A protein surface that mixes exposed hydrophobic side chains with charged ones poses a double problem: a binder must cover the nonpolar atoms without stranding polar groups away from water. The target here, a helix-turn-helix DNA binding domain protein from Caudoviricetes, presented such a surface to an antibody Fv. All structures, and each mutation's effect on binding, were computed rather than measured.

Target sequence: MSDIYVKPRTASVTLRCDKCGTGWESDLYRPERWGDEVKAAQPAFDAGWTLYVAARGRRVYCPHHRPTVPMRLLHGTPNRG

Starting Fv: VH: QVQLVQSGAEVKKPGSSVKVSCKASGGISTNGITSWVRQAPGQGLEWMGWIIPLYNFTNYAQKFQGRVIITADESSNTAYMELNSLKSEDTAVYYCAKVDDRKSLSYLSSLGVELDIWGQGTMVTVSS VL: DIVLTQTPLSLPVSLGDQASISCRSSQSLLLDDGDNSLHWYLQKPGQSPKLLIYKASNRASGVPDRFSGSGSGTDFTLKISRVEAEDLGVYFCSQSNLALPMTFGAGTKLELK

Computed backbone of the complex, before any changes:
């Protein structure tokens, strides 16, 4: 074994609303497995943030905004009041 | 080693159903994307659908909408593809394939999706 | 659906030749982050497809330097600088981003003259 790989010890997730630019950032977490960043971002989704799949990338919205065109919801609950 | 092991070959009659399993092992995430792709003899590759168990997200190719059901069982690290109302043109090798999630930890920002890891394929023959 | 058109469909070569395979997309594959959602696979006879190039130009693990991918937007190229016997088979381009149906080109069969 000639290579040594060092993973980042801690990271955070940053979300920015694609409509208004409002930011959200998670607590620090240790990324061990694929998808761990979803768990780190869960408080945002619980608070009304939503993430959608679009043809050219992902779209993210804060609790106050939703997409103006149809897109497939990947995470979050868009009908939360 | 990272592997996707599929269930064995099947011979089916028209009008019946088939359910192909795809068991992941060797440290790849069971929560990640699993795609099903088929290949008729001598033909190209045809995407059938994805499942992302982590998000309860499925997406099916229009051609198979209403006939295909893709599921996953997290406890057994196994994904399934069921194809109903089989026709002779459904004779094909059926592959499962997954993104190698050990290469990237940033799924939320991931924009393109490549299929790194493929199962060995399951031949399904539909004949009278 | 995004249509991928590969040319040629059959590419006869001698060992040691350079080979070039084209993939043209009916829509731009350029993503917001600057990557292209275009990937290349090789399927050798009797085997499952294997990833060669992802996001237009990145070699997958274990793929030799003689393979290179290039292009952006709608026009993409896979090149093999010196064809070896193990390179024979069918090459597929593919696009995918979760939002749209994944699609494949019809394939290019790399075969000996």
């Amino acid at each position: 074994m000639s290579d040594i790989y060092v993973k980042p010890r801690t990271a955070s997730v940053t979300l920015r609303c694609d409509k208004c630019g409002t930011g959200w950032e998670s607590d620090l977490y240790r990324p061990e497995r694929w998808g761990d960043e979803v768990k780190a971002a869960q408080p945002a989704f619980d608070a009304g943030w939503t993430l959608y799949v679009a043809a050219r990338g992902r779209r993210v919205y804060c609790p106050h905004h939703r997409p103006t065109v149809p897109m497939r919801l990947l995470h979050g609950t868009p009908n939360r009041g | 080693q990272v592997q996707l092991v599929q269930s064995g070959a099947e011979v089916k009659k028209p009008g019946s159903s088939v359910k192909v399993s795809c068991k992941a092992s060797g440290g790849i995430s069971t929560n990640g994307i699993t795609s099903w792709v088929r290949q008729a003899p001598g033909q190209g590759l045809e995407w059938m659908g994805w499942i992302i168990p982590l998000y309860n997200f499925t997406n099916y190719a229009q051609k198979f909408q209403g006939r295909v059901i893709i599921t996953a069982d997290e406890s057994s690290n196994t994904a399934y593809m069921e194809l109903n109302s089989l026709k002779s043109e459904d004779t094909a090798v059926y592959y499962c394939a997954k993104v190698d999630d050990r290469k990237s930890l940033s799924y939320l920002s991931s924009l393109g999706v490549e299929l790194d890891i493929w199962g060995q394929g399951t031949m399904v023959t539909v004949s009278s | 659906d995004i249509v991928l058109t590969q040319t040629p469909l059959s590419l006869p070569v001698s060992l040691g030749d350079q080979a070039s395979i084209s993939c043209r997309s009916s829509q731009s594959l350029l993503l917001d982050d600057g990557d292209n959602s275009l990937h290349w696979y090789l399927q050798k006879p009797g085997q499952s497809p294997k990833l060669l190039i992802y996001k237009a130009s990145n070699r997958a693990s274990g793929v030799p330097d003689r393979f290179s991918g290039s292009g952006s937007g709608t026009d993409f190229t896979l090149k093999i600088s010196r064809v070896e016997a193990e390179d024979l088979g069918v090459y597929f381009c593919s696009q995918s981003n979760l939002a749209l149906p994944m699609t494949f080109g019809a394939g290019t069969k790399l075969e000996l003259k």

Numbering is sequential along each chain. Initially, CDR-H3 lay against target W34, E37 and R58, CDR-H2 reached target V38, R72, L74 and H75, and the light chain engaged the target segment from V53 to R59. Each variant was made from, and compared with, the parent sequence, meaning the best design at that point.

## Variant 1

With heavy-chain S106I/L108Y in CDR-H3, predicted binding suffered. S106 had grazed target E37, while L108 had contacted target E37 and V38 and made a backbone hydrogen bond to the glutamate. The variant could not be placed reliably on the target, so no structural explanation was available, and it was discarded.

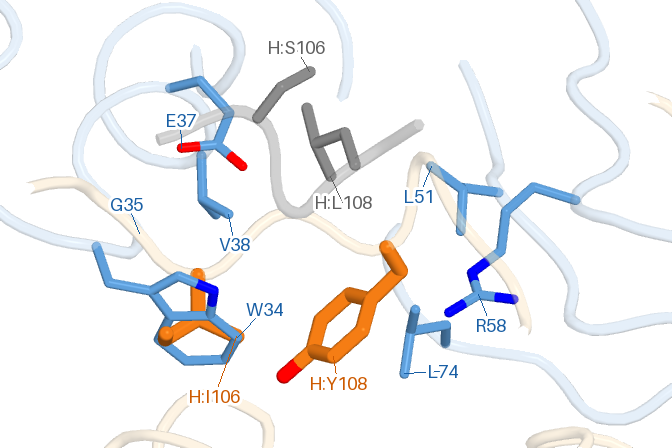
Heavy-chain S106I/L108Y laid onto the parent's pose near target E37 and V38, with old side chains gray, new ones orange and target residues blue. These views use one predicted model apiece and draw its polar contacts as dashes; a bond that most other predictions lack is treated as absent in the text.

## Variant 2

As a result of heavy-chain S104N/Y107F, computed affinity increased. F107 kept the tyrosine's contact with target W34 and backbone hydrogen bond to target E37, and also reached target L74. Removing the hydroxyl may have suited these nonpolar neighbours. Position 104 only brushed target W34 before and after. Both mutations were carried forward.

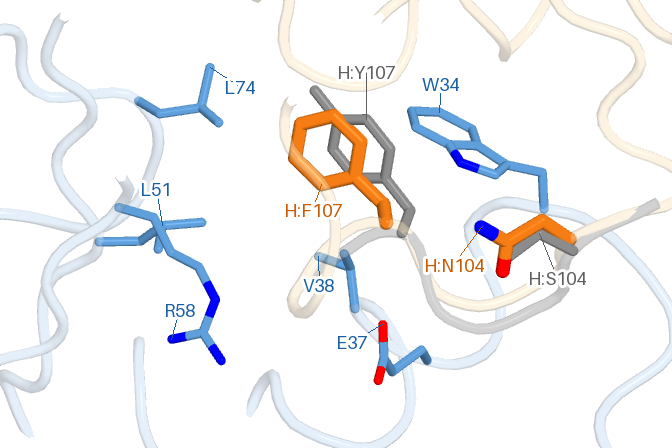
Heavy-chain S104N/Y107F with target W34, E37 and L74.

## Variant 3

Heavy-chain N31D/Y55L made the Fv bind better in the model and was retained. In CDR-H1, position 31 exchanged a marginal contact with target W34 for a salt bridge to target K39. In CDR-H2, L55 stayed against target L74 and H75 but left target V38. Heavy-chain F107 now met target V38 and L51, suggesting that the smaller leucine made room for it.

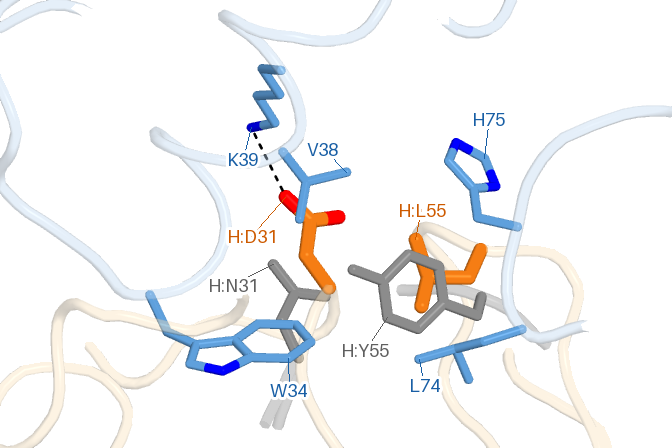
Heavy-chain N31D/Y55L with target V38, K39, L74 and H75.

## Variant 4

Heavy-chain G32F with light-chain D32R/L98F weakened the predicted interaction and was dropped. In CDR-L1, D32 had formed a salt bridge with target R59. Arginine paired with target D18 instead but put a positive charge beside target R59, a plausible penalty. Heavy-chain F32 settled against target W34, and light-chain position 98 moved from target L74 to V53 and R58.

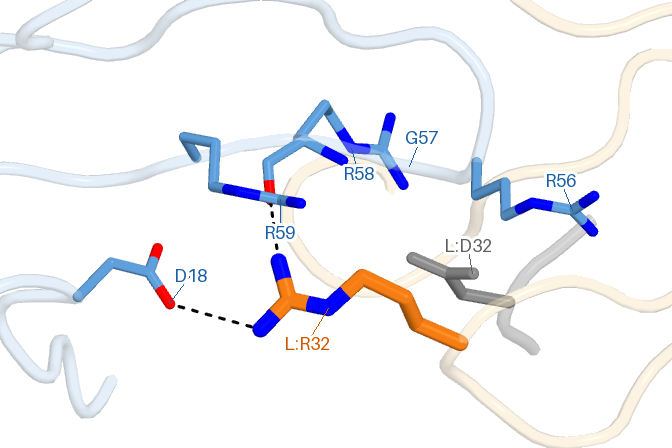
Light-chain D32R with target D18, R56 and R59.

## Variant 5

The heavy-chain L55F/N104L/F107Y variant, set against the parent sequence, was a weaker predicted binder. F55 added contact with target V38, and L104 closed on target W34. Y107 gained a backbone hydrogen bond to target R58 but lost target L51 and L74, perhaps because its hydroxyl was poorly accommodated there. The parent sequence stood.

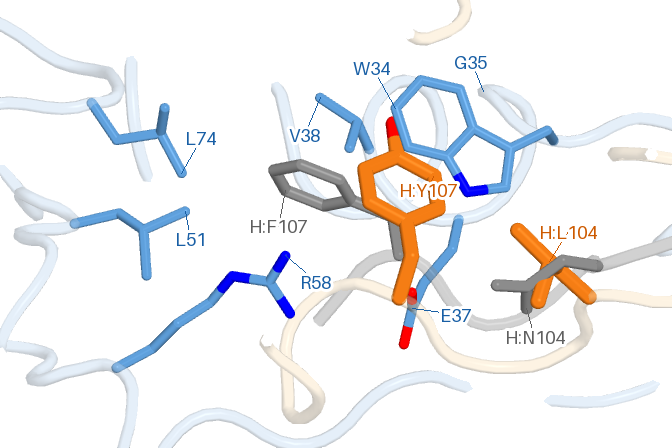
Heavy-chain N104L/F107Y with target W34, L51 and L74.

## Variant 6

Heavy-chain L108F with light-chain L100F improved modelled binding, and both were adopted. L108 had rested against target E37 and L51. The larger ring extended to target V13, L15, A41 and F45, although a backbone hydrogen bond to target R58 disappeared. Filling this hydrophobic recess was the likelier benefit, since light-chain position 100 contacted target A55 either way, but neither mutation was tested alone.

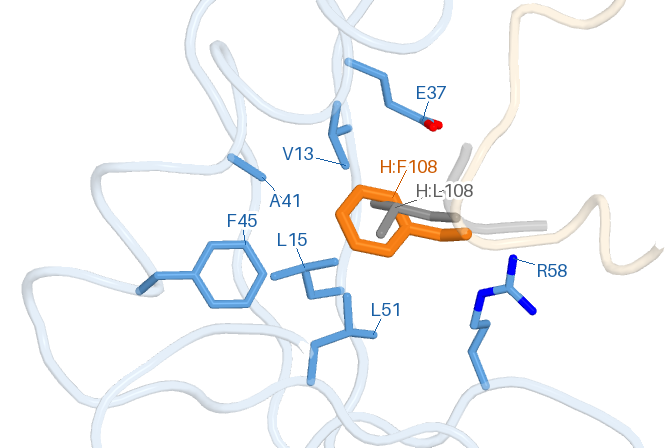
Heavy-chain L108F with target V13, L15, F45 and L51.

## Variant 7

With heavy-chain D101E/F107Y, predicted binding suffered greatly, and the pair was rejected. Position 101 remained against target W34. Y107 kept backbone hydrogen bonding but lost the phenylalanine's packing against target V38, L51 and R58. The pose also shifted, and heavy-chain F108 lost target V13, suggesting a wider disturbance of the loop's fit.

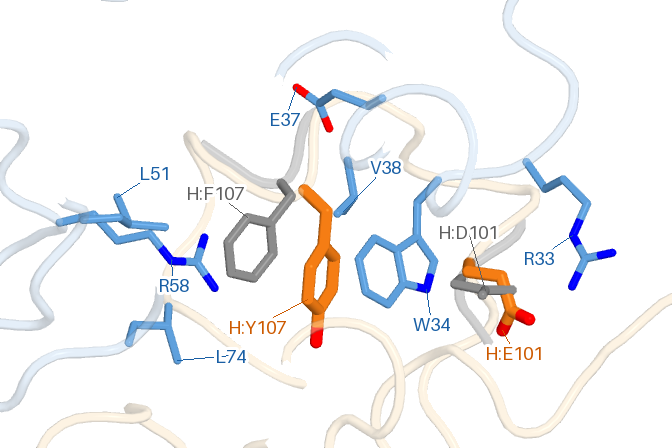
Heavy-chain D101E/F107Y with target W34, V38, L51 and R58.

## Variant 8

Following heavy-chain F57L/V99I/S110T, computed affinity increased, giving a new parent sequence. In CDR-H2, L57 kept target L74 but released target R72. In CDR-H3, I99 came just within reach of target W34, and T110 preserved the backbone hydrogen bond to target R58. These small changes explained little, although a new backbone-to-backbone hydrogen bond between heavy-chain L105 and target G35 may have helped.

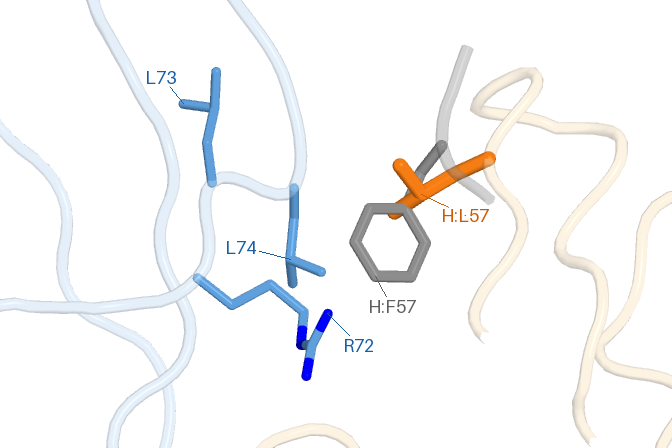
Heavy-chain F57L with target R72, L73 and L74.

## Variant 9

Heavy-chain L55I with light-chain A99I made the Fv bind far worse in the model, and neither was kept. I55 still touched target L74 and H75. In CDR-L3, I99 retained target V53 and A54 and added a backbone hydrogen bond to target R72. The contacts did not account for the loss.

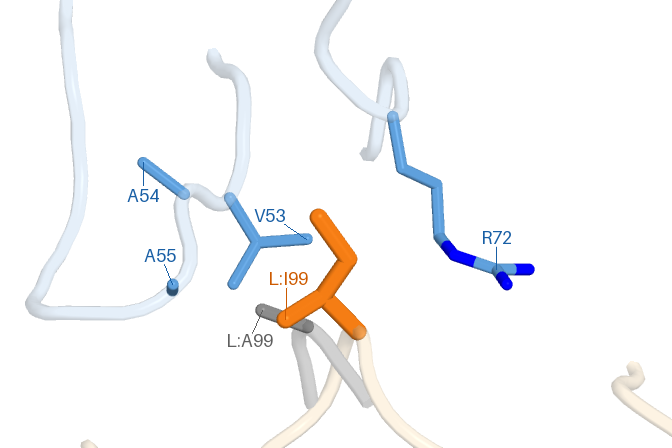
Light-chain A99I with target V53, A54 and R72.

## Variant 10

The effect of heavy-chain L105S/F107I was to weaken the predicted interaction. Serine lost the leucine's close contact with target W34 and its backbone hydrogen bond to target G35. I107 retained target W34 and E37 but no longer reached target V38, L51, R58 or L74. Both smaller residues probably buried less nonpolar surface, and the variant was set aside.

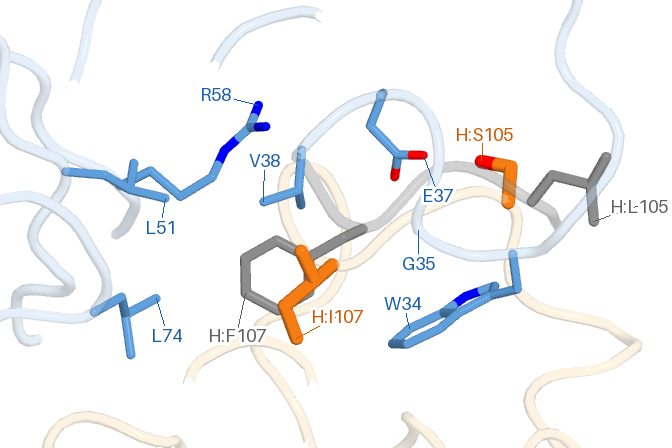
Heavy-chain L105S/F107I with target W34, G35, V38 and L51.

## Variant 11

The variant combining heavy-chain I33H/F107Y with light-chain L98E was a much weaker predicted binder and was discarded. H33, in CDR-H1, largely withdrew from target W34, and Y107 lost target L51 and L74. Light-chain E98 formed a salt bridge with target R58 but gave up target V53 and a backbone hydrogen bond to target R72. Each mutation made a hydrophobic position more polar, so any could have contributed.

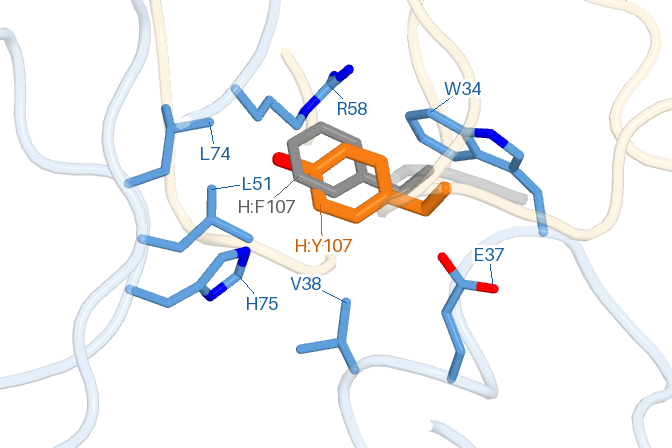
Heavy-chain F107Y with target W34, L51, L74 and H75.

## Variant 12

Heavy-chain I33V/F107I worsened modelled binding, leaving the parent sequence unchanged. The shorter V33 no longer held contact with target W34, and I107 again failed to span target V38, L51 and L74. Reduced hydrophobic coverage was a reasonable explanation.

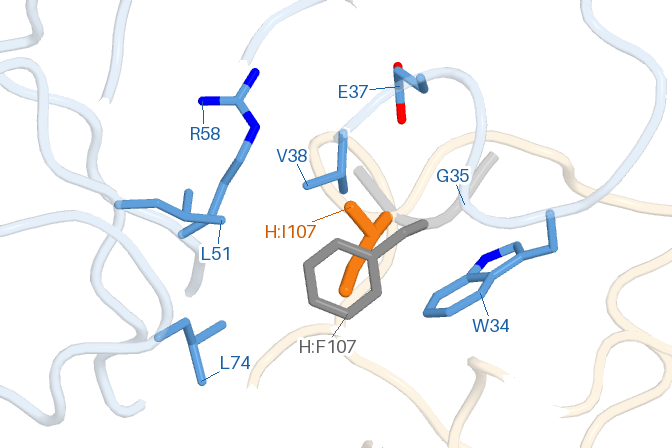
Heavy-chain F107I with target W34, V38, L51 and L74.

## Variant 13

With heavy-chain L105Y and light-chain F100Y, predicted binding declined, and neither was adopted. The tyrosines maintained the earlier contacts with target W34 and A55, respectively. However, backbone hydrogen bonds from heavy-chain positions 105 and 107 to target G35 and R58 were lost, possibly reflecting a poorer seating of CDR-H3.

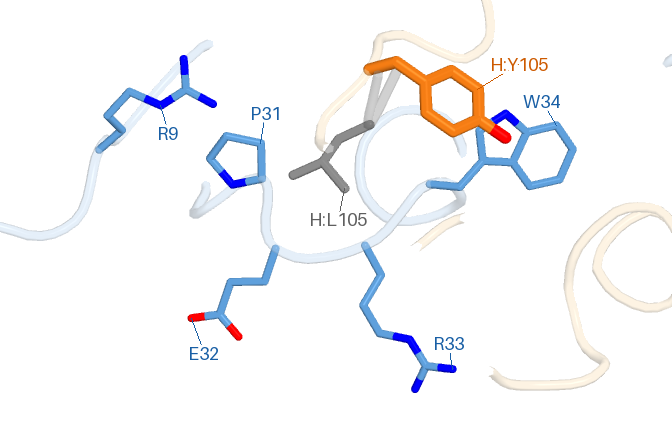
Heavy-chain L105Y with target E32, R33 and W34.

## Variant 14

As a result of heavy-chain T30A/L54K/L55Y, computed affinity fell sharply. L54 had covered target W34, G35 and V38, whereas lysine bonded to the target W34 backbone and paired with target D36. Y55 traded target L74 for V38 and a hydrogen bond to the target G35 backbone, and A30 lost a faint contact with target R33. The new polar interactions apparently could not replace the lost packing, and the variant was rejected.

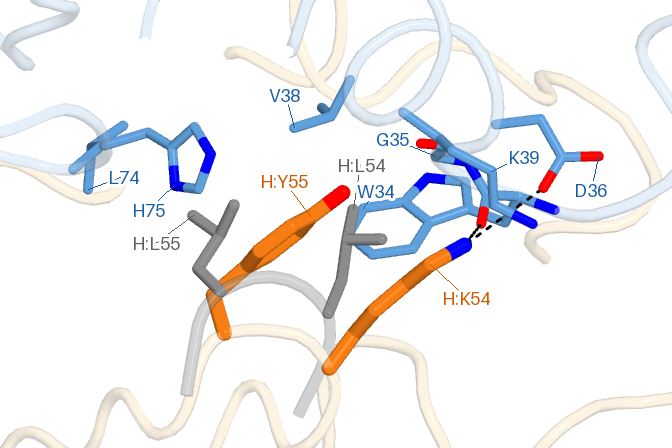
Heavy-chain L54K/L55Y with target W34, D36, V38 and L74.

## Variant 15

Heavy-chain N104T/F107L made the Fv bind worse in the model and was dropped. Position 104 remained at the fringe of target W34. L107 kept only that tryptophan, losing the ring's other packing partners and the backbone hydrogen bonds to target E37 and R58. Hydrophobicity alone therefore seemed insufficient at this position.

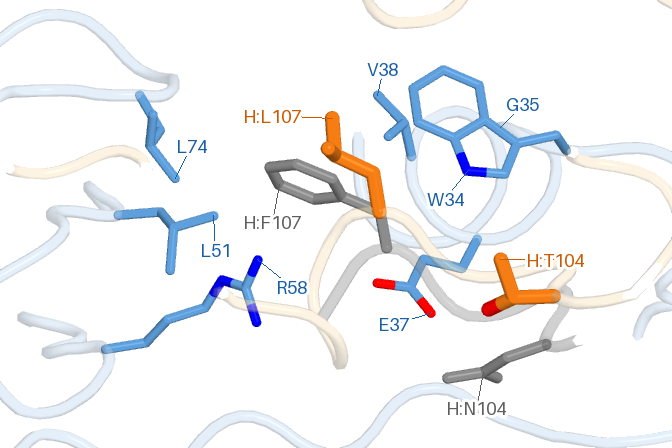
Heavy-chain N104T/F107L with target W34, E37 and R58.

## Variant 16

Heavy-chain I28S/D101E strengthened the predicted interaction and was carried forward. S28, in CDR-H1, newly skimmed target R33, and E101 lay against target W34 as the aspartate had. Heavy-chain I52 and F107 gained packing with target W34 and R58, respectively, while heavy-chain D31 lost its salt bridge to target K39. The benefit may thus have been indirect. The result also pointed to F107Y as the likelier liability in variant 7.

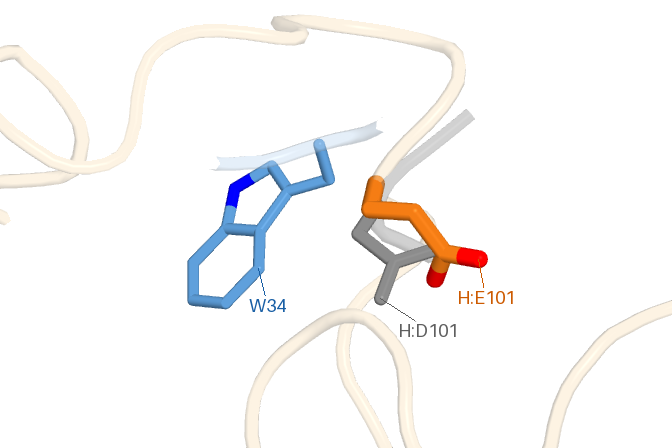
Heavy-chain D101E with target W34.

## Variant 17

The heavy-chain L105I/F107Y variant was a far weaker predicted binder than the parent sequence and was not kept. I105 drew back from target W34 and lost the backbone hydrogen bond to target G35. Y107 preserved nearly all the phenylalanine's contacts, so any cost there may have come from burying its hydroxyl.

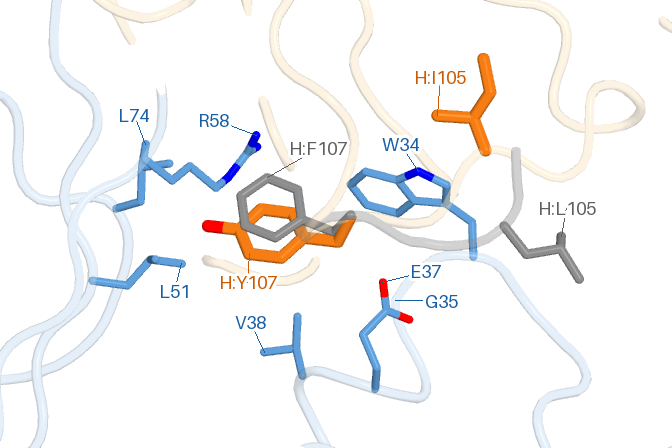
Heavy-chain L105I/F107Y with target W34, G35, L51 and L74.

## Variant 18

Heavy-chain T110S with light-chain F100L, both reversions to starting residues, worsened modelled binding. Serine kept the backbone hydrogen bond to target R58 but lacked the hydrogen bond that threonine now made to target W34. Light-chain L100 still contacted target A55. Heavy-chain L105 also lost its bond to target G35, suggesting that threonine helped position the loop. The parent sequence was retained.

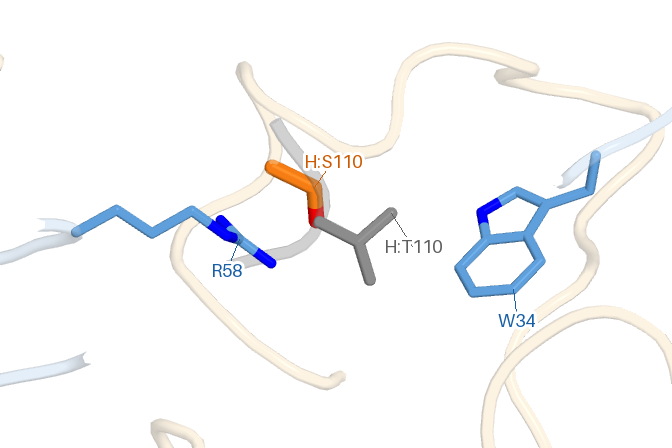
Heavy-chain T110S with target W34 and R58.

## Final design and site preferences

Variant 16 was the best design overall, with a confidently modelled interface and far better predicted binding than the starting Fv. It carried heavy-chain I28S/N31D/Y55L/F57L/V99I/D101E/S104N/Y107F/L108F/S110T and light-chain L100F.

Final Fv: VH: QVQLVQSGAEVKKPGSSVKVSCKASGGSSTDGITSWVRQAPGQGLEWMGWIIPLLNLTNYAQKFQGRVIITADESSNTAYMELNSLKSEDTAVYYCAKIDERKNLSFFSTLGVELDIWGQGTMVTVSS VL: DIVLTQTPLSLPVSLGDQASISCRSSQSLLLDDGDNSLHWYLQKPGQSPKLLIYKASNRASGVPDRFSGSGSGTDFTLKISRVEAEDLGVYFCSQSNLAFPMTFGAGTKLELK

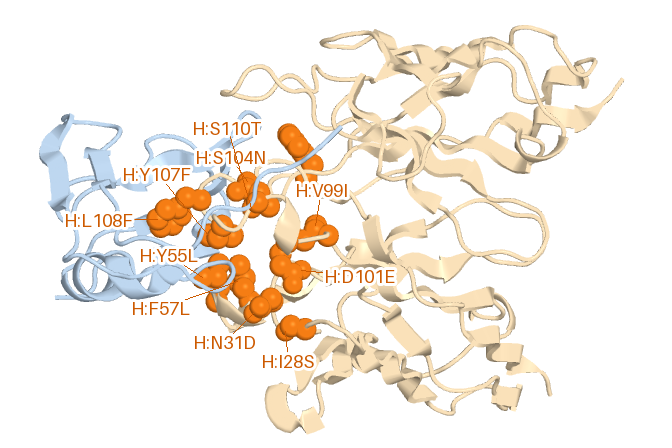
The final complex, with the target pale blue, the Fv pale orange and side chains differing from the start as orange spheres.

Because mutations were always combined, individual preferences remained inferences. The predictions favored adjacent phenylalanines in CDR-H3, with heavy-chain F107 spanning target W34, V38, L51 and L74, and heavy-chain F108 reaching target V13, L15 and F45. Backbone hydrogen bonds to target G35, E37 and R58 anchored this loop, where leucine was preferred at heavy-chain position 105 and threonine at 110. Around it, the predictions favored aliphatic residues: heavy-chain I33 and L54 against target W34, and heavy-chain L55 and L57 against target L74. Acidic residues suited the basic rim, where heavy-chain D31 ultimately paired with target R33, and light-chain D32 with target R56 and R59.

The predictions disfavored tyrosine or aliphatic residues at heavy-chain position 107, the tested replacements for leucine at heavy-chain positions 55 and 105, positive charge beside target R59, and trading hydrophobic packing for new salt bridges.